# Nanobody mutations at the surface of a DUF306 protein

The target is a DUF306 domain-containing protein from Weeksellaceae.

Target sequence: MKKLFYITSIGILAAVSSCTSTANLGNVSKIGTQQPTLSNTRWEVMDNLQTNAKPYISFDPEKGMSGNAGCNKIFSQDIIIQSKQGDFSIKQIGSTRMACPSMDMKIEGNFIKILESADKYVVVKNTLELYKGNMLLMKFQKAN

Starting nanobody, numbered sequentially along the chain: EVQLVESGGGLVQAGGSLRLSCVASGIEFGNYPMAWYRQPPGNERDWVATIGFFLISYADSVKGRFTVSRDNAKNTLYLQMNSLEPEDTATYYCWDGDHNIWGQGTLVTVSS

This is the structural model for those sequences.
Amino acid sequence: MKKLFYITSIGILAAVSSCTSTANLGNVSKIGTQQPTLSNTRWEVMDNLQTNAKPYISFDPEKGMSGNAGCNKIFSQDIIIQSKQGDFSIKQIGSTRMACPSMDMKIEGNFIKILESADKYVVVKNTLELYKGNMLLMKFQKAN
Amino acid sequence: EVQLVESGGGLVQAGGSLRLSCVASGIEFGNYPMAWYRQPPGNERDWVATIGFFLISYADSVKGRFTVSRDNAKNTLYLQMNSLEPEDTATYYCWDGDHNIWGQGTLVTVSS
């Protein structure tokens, strides 16, 4: 008469730490969701590439978009910015026509093209992001 | 005429590395955004990385593993892919934002 001891191997279930942020983390998951309004705000390009020019845009509910592309001033009244789904559309951007150094003209051309290409925006804290689909085009820091 | 041709794809084991190239002809690379996209088998084309005048950005799924760069002297865009995972299996496409032109793609297969 011998008692059979069953050794039950209790495997330690390692709790899977889902620290996998769904780390579409950044702000891509916020594309197409409700956003803060841009009315009466001013935004300077976040330039981590150490460029010397710092373009900016401002939004006025009556006058539309205005700003500076690094040398020339820019403006448009053909804007649609809707916070409900973060819709962003600026068309027919005009500029002053000062003769600027070639690098400033390249900065201006890129800035205007990106502004006209964007279709969505996301605001997180003091950062504005412009998107075309899921592609991040440009980031801005809120200015006073 | 502007053409973009990707190369450097192939079969690689998980954890491995590949470097993709995209050579342009008929233009010089300017300061306008260029991007890498990928299309996994049976899925839509997804954005991977952008290099532009104001920023370099990555999809969250590749951040820290992939690096986009340009060599203006060679008129070539690169994608360095490290720590490859089977989920990175896709046809990779180069996109020129200035002309809205795509290359024909290069296949990357990551085996486990």
């Amino acid at each position: 008469m011998k008692k059979l001891f069953y050794i039950t191997s209790i495997g330690i279930l390692a709790a899977v730490s889902s620290c996998t942020s769904t780390a579409n983390l950044g702000n891509v998951s916020k594309i197409g969701t409700q956003q803060p309004t841009l009315s009466n705000t001013r935004w300077e390009v976040m330039d981590n590439l150490q460029t010397n020019a710092k373009p900016y845009i401002s939004f006025d509910p009556e006058k539309g978009m205005s700003g500076n592309a690094g040398c020339n001033k820019i403006f448009s009244q053909d804007i649609i910015i809707q916070s409900k789904q973060g819709d962003f559309s600026i068309k027919q951007i005009g500029s002053t026509r000062m003769a600027c150094p070639s690098m400033d003209m390249k900065i201006e051309g890129n800035f205007i093209k990106i502004l006209e290409s964007a279709d969505k925006y996301v605001v997180v804290k003091n950062t504005l992001e412009l998107y075309k689909g899921n592609m991040l085009l440009m980031k801005f820091q809120k200015a006073n | 005429e502007v053409q973009l041709v990707e190369s450097g794809g192939g079969l690689v084991q998980a954890g491995g590395s590949l470097r993709l190239s995209c050579v342009a002809s008929g233009i010089e690379f300017g300061n306008y955004p260029m991007a890498w996209y990928r299309q996994p088998p049976g899925n839509e084309r997804d954005w991977v990385a952008t290099i532009g005048f104001f920023l370099i950005s990555y999809a969250d799924s590749v951040k820290g593993r992939f690096t986009v760069s340009r060599d203006n002297a060679k008129n070539t865009l690169y994608l360095q892919m490290n720590s490859l995972e089977p989920e990175d299996t896709a046809t990779y496409y180069c996109w020129d934002g200035d002309h809205n032109i795509w290359g024909q793609g290069t296949l990357v297969t990551v085996s486990s």

All structures and binding effects here are computed predictions, not measurements.

## The binder's CDR1 and CDR2

Is the F54->S mutant predicted to bind the target more strongly than the starting design?

Result: No, it appears to bind more weakly. In CDR2, F54 nestles among target V45, I107, N110, F111, I114 and M138, a largely hydrophobic pocket. Serine, which yields no reliable pose, is probably too small and polar to fill it.

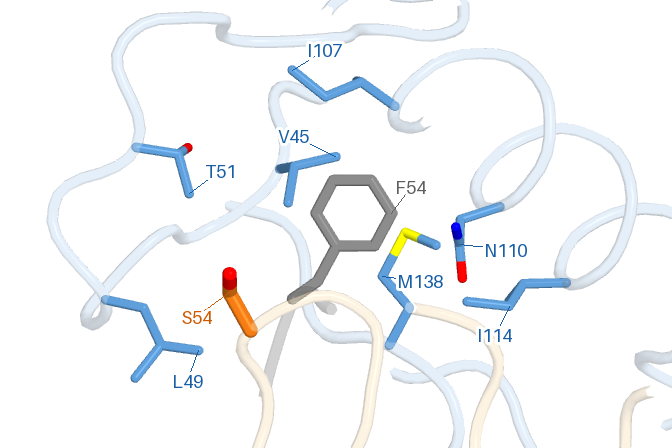
F54->S laid onto the earlier pose, with the old side chain gray, the new one orange and target residues, including V45, I107 and M138, blue. The close-ups each come from a single predicted structure, whose polar contacts are dashed; only those that persist from model to model count as bonds in the text.

Does the Y32->R mutant lose predicted affinity for the target?

Result: Yes, a great deal. Y32 in CDR1 rests against target K113 and makes a backbone hydrogen bond to target N110. Arginine leaves the pose uncertain, perhaps because its positive charge repels K113.

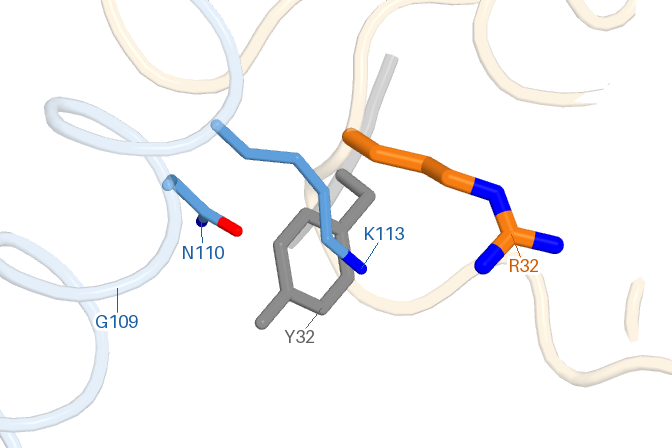
Y32->R with target G109, N110 and K113.

Does F54->I disrupt the modelled association with the target?

Result: Yes, association is disrupted. No dependable pose replaces the ring's pocket contacts. Isoleucine is hydrophobic too, so size and shape probably matter as well.

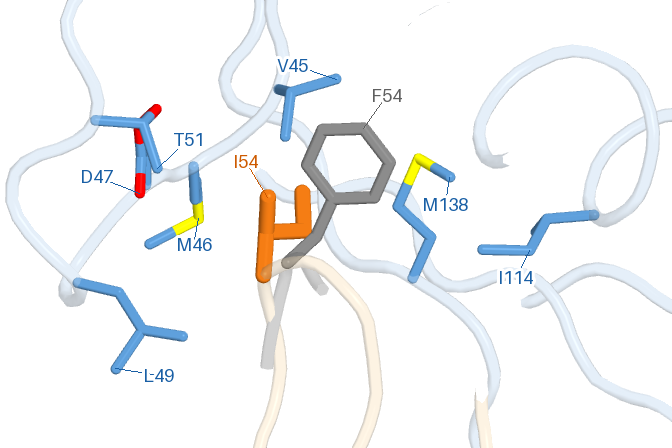
F54->I laid onto the earlier pose, near target V45, I114 and M138.

Is L55->I expected to weaken or strengthen binding?

Result: Neither; it holds about steady. Like leucine, isoleucine lies along target strand residues L136, L137 and M138, and it also reaches K139. Binder Y37 gains contacts with target N134 and M135, while binder Y32 loses its hydrogen bond. The parent, meaning the best design so far, remains the starting nanobody.

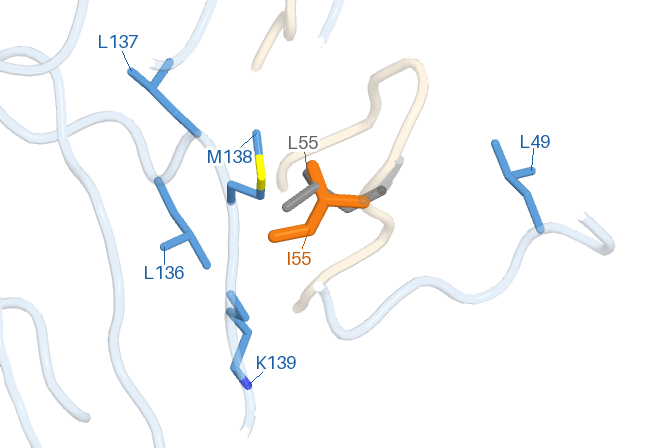
L55->I beside target L136 through K139.

Is predicted binding preserved, improved or reduced following F54->K?

Result: Greatly reduced. The ring's contacts give way to an unresolved pose. Lysine would bring a charge into the hydrophobic pocket, where shedding its water is likely costly.

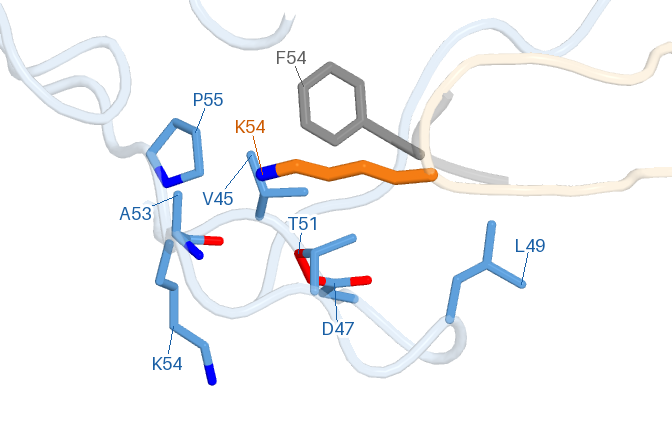
F54->K laid onto the earlier pose, near target V45, D47 and L49.

Could N31->Y weaken the modelled interaction?

Result: Yes, it likely does. N31 in CDR1 only grazes target N110, and tyrosine produces no trustworthy pose. The ring may be too bulky, but the contacts do not settle the cause.

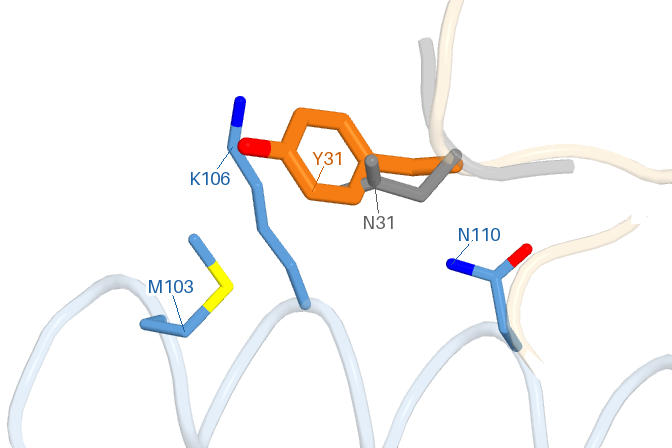
N31->Y with target M103, K106 and N110.

## The binder's CDR3 and CDR2

Is the G97->L mutant predicted to bind more strongly?

Result: Yes, it appears to. G97 in CDR3 has no lasting target contact, whereas leucine meets S117 on the target helix. The pose shifts and binder Y32 loses its hydrogen bond, but the added uncharged packing seems to outweigh that. This mutant becomes the parent.

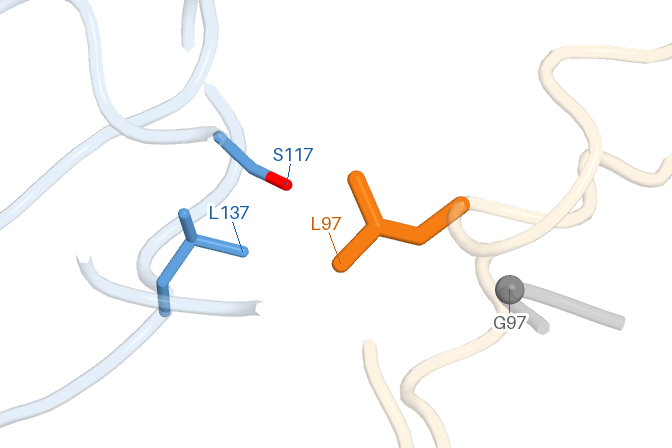
G97->L near target S117 and L137.

Does the I56->R mutant lose computed affinity?

Result: Yes, affinity is lost. I56 in CDR2 brushes target N24, and arginine finds no stable partner. Neighbouring binder L55 loses touch with target L136 and L137, suggesting that the mutation unsettles the loop.

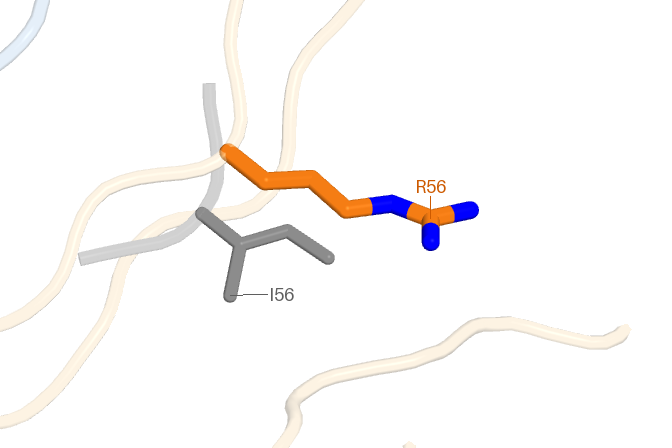
I56->R, with no target residue close enough to be drawn.

Does G52->N disrupt the predicted association?

Result: No, association is promoted. Where glycine makes no consistent contact, asparagine touches target I114 and hydrogen-bonds to the backbone of target L137, plausibly tying CDR2 to both helix and strand. Binder Y32 regains its bond to target N110 but leaves K113. The parent now carries G97->L and G52->N.

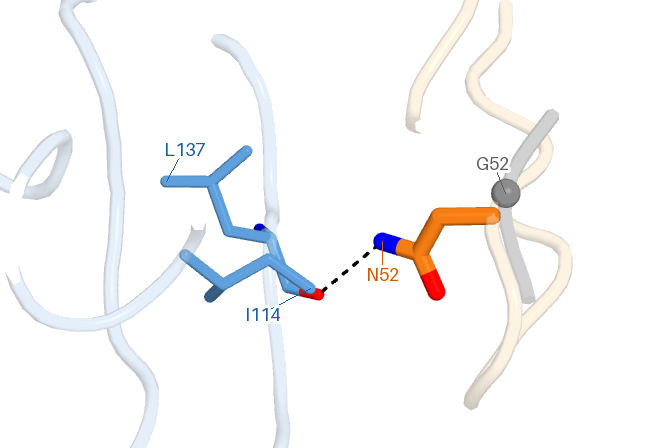
G52->N with target I114 and L137.

In this parent, is L55->I expected to weaken or strengthen binding?

Result: Neither; it is again comparable. Isoleucine keeps target L136 but gives up L137 and M138, and binder Y32 parts from target N110. The contacts do not explain why these losses cost so little. L55 stays.

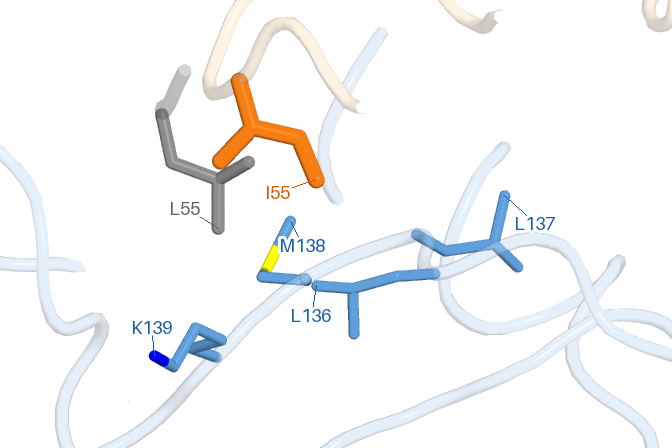
L55->I alongside target L136, L137, M138 and K139.

Is modelled binding preserved, improved or reduced following L97->R?

Result: Sharply reduced. Leucine sits against target S117, while arginine yields no credible pose. With target K113 and K132 nearby, a positive charge is probably unwelcome.

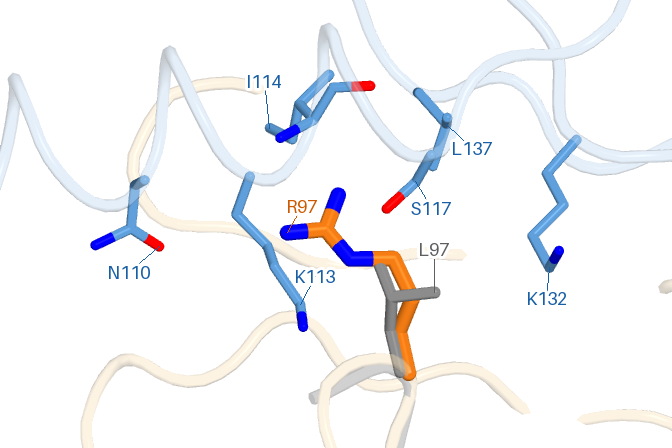
L97->R laid onto the earlier pose, near target K113, S117 and K132.

Could F54->L weaken the predicted interaction?

Result: Yes, and severely. The pocket around F54 now includes target L49, and leucine gives no convincing pose in it. As with isoleucine, a branched chain seems a poor substitute for a broad, flat ring.

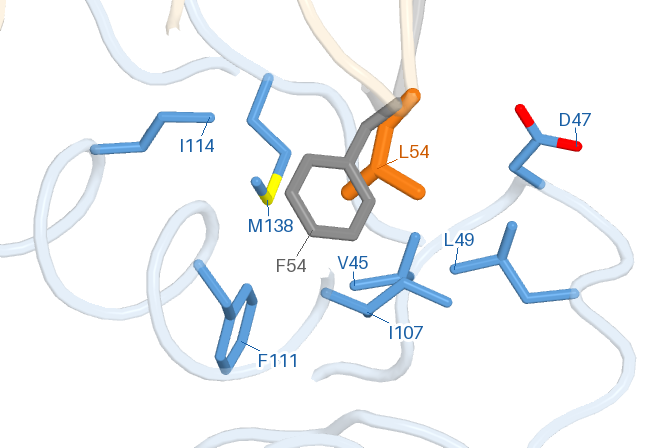
F54->L among target V45, L49, I107, F111, I114 and M138.

Is the S57->R mutant predicted to bind more strongly?

Result: No, it appears to bind far more weakly. Both side chains touch target L136, but arginine brings its charge close to target K139, a likely repulsion. Elsewhere in CDR2, N52 loses target I114 and F53 loses target L49.

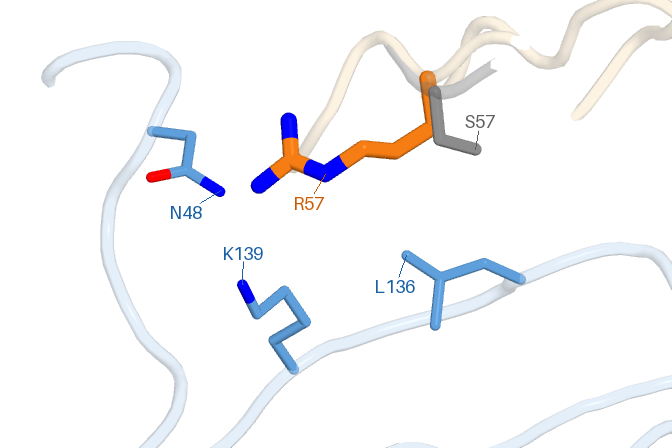
S57->R with target N48, L136 and K139.

## The target's helix and strand

Does the P33->T mutant lose predicted affinity?

Result: No, it gains substantially. Proline in CDR1 leans on target I114, whereas threonine hydrogen-bonds to target N110. The pose shifts: binder F53 leaves target L49, reaches K106 and forms a backbone hydrogen bond to N110, which binder Y32 releases. This new bonding to the helix probably drives the gain, and P33->T joins the parent.

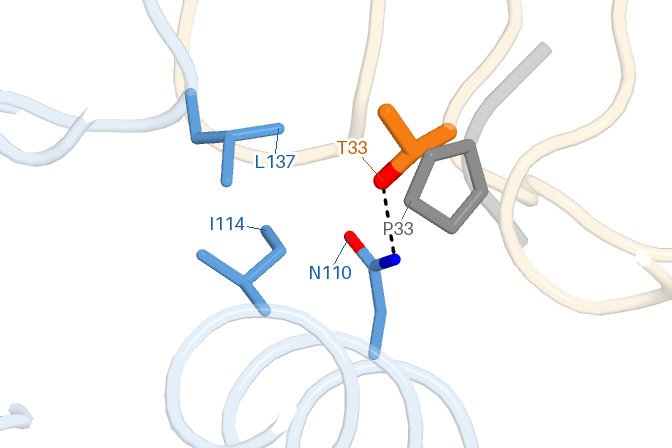
P33->T with target N110, I114 and L137.

Does L55->E disrupt the modelled association?

Result: Yes, badly. Glutamate keeps target M138 and hydrogen-bonds to the backbone of K139, but abandons L136 and L137. The pose moves, framework contacts with the strand rearrange, and binder F54 loses target N110. Since isoleucine is tolerated, this site seems to need a nonpolar side chain.

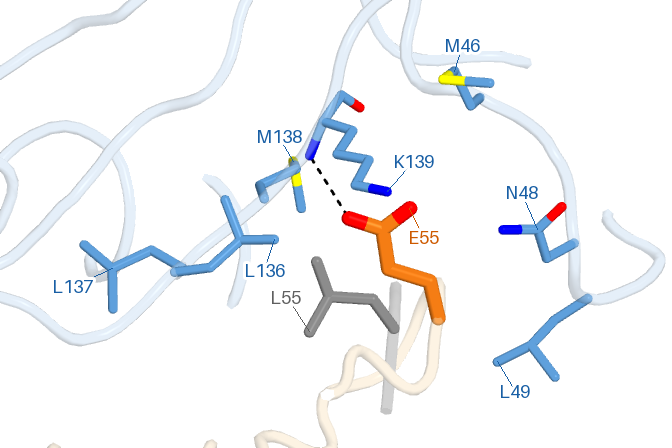
L55->E beside target L136 through K139.

With T33 in place, is F54->I expected to weaken or strengthen binding?

Result: It weakens it greatly. Isoleucine retains target V45, L49 and M138 but loses helix residues I107, N110, F111 and I114. In the shifted pose, binder F53 also loses target M103 and its bond to N110. The ring apparently spans the pocket in a way the shorter chain cannot.

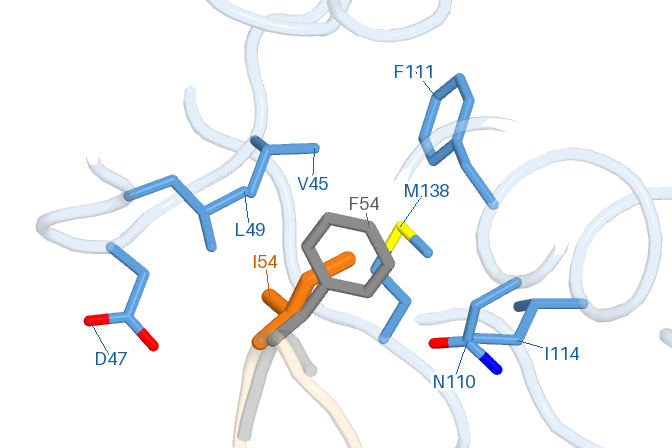
F54->I with target V45, L49, F111, I114 and M138.

Is predicted binding preserved, improved or reduced following T33->M?

Result: Reduced. Methionine trades the hydrogen bond to target N110 for contact with K113 and I114. The pose shifts, separating binder L97 from target S117 and binder D98 from target K113. Both proline and methionine fare worse than threonine, suggesting that a small hydrogen-bonding side chain suits this spot.

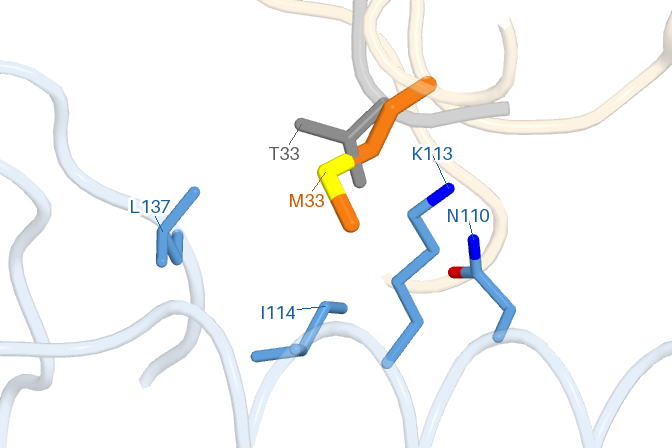
T33->M with target N110, K113 and I114.

## What this target wants

The best design carries P33->T, G52->N and G97->L, and is predicted to bind far better than the start, with a confidently modelled interface.

Final sequence: EVQLVESGGGLVQAGGSLRLSCVASGIEFGNYTMAWYRQPPGNERDWVATINFFLISYADSVKGRFTVSRDNAKNTLYLQMNSLEPEDTATYYCWDLDHNIWGQGTLVTVSS

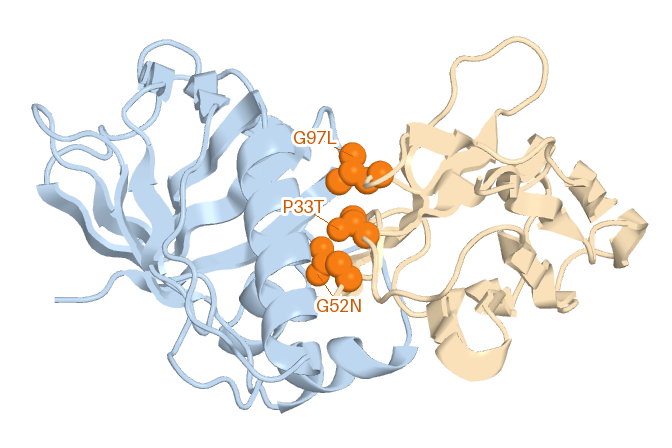
The final complex, with the target pale blue, the binder pale orange and the side chains that differ from the start as orange spheres.

The predictions favor a hydrophobic CDR2 core. Binder F54 fills the pocket between the target's helix and strands, and every replacement tried fares worse. Position 55 suits leucine or isoleucine against the target strand around L136.

Around that core, they favor compact hydrogen-bonding side chains: binder T33 for target N110, and binder N52 for the backbone of target L137. Binder L97 adds nonpolar contact with target S117 and K132. Binder F53 and D98 lie against the helix, and binder W47, T50 and W95 meet target M135, though no mutant tests these positions.

The predictions disfavor charge at binder positions 54 and 55, tyrosine at 31 and methionine at 33. They also disfavor arginine at 32, 56, 57 and 97, which, except at 56, would sit near a target lysine.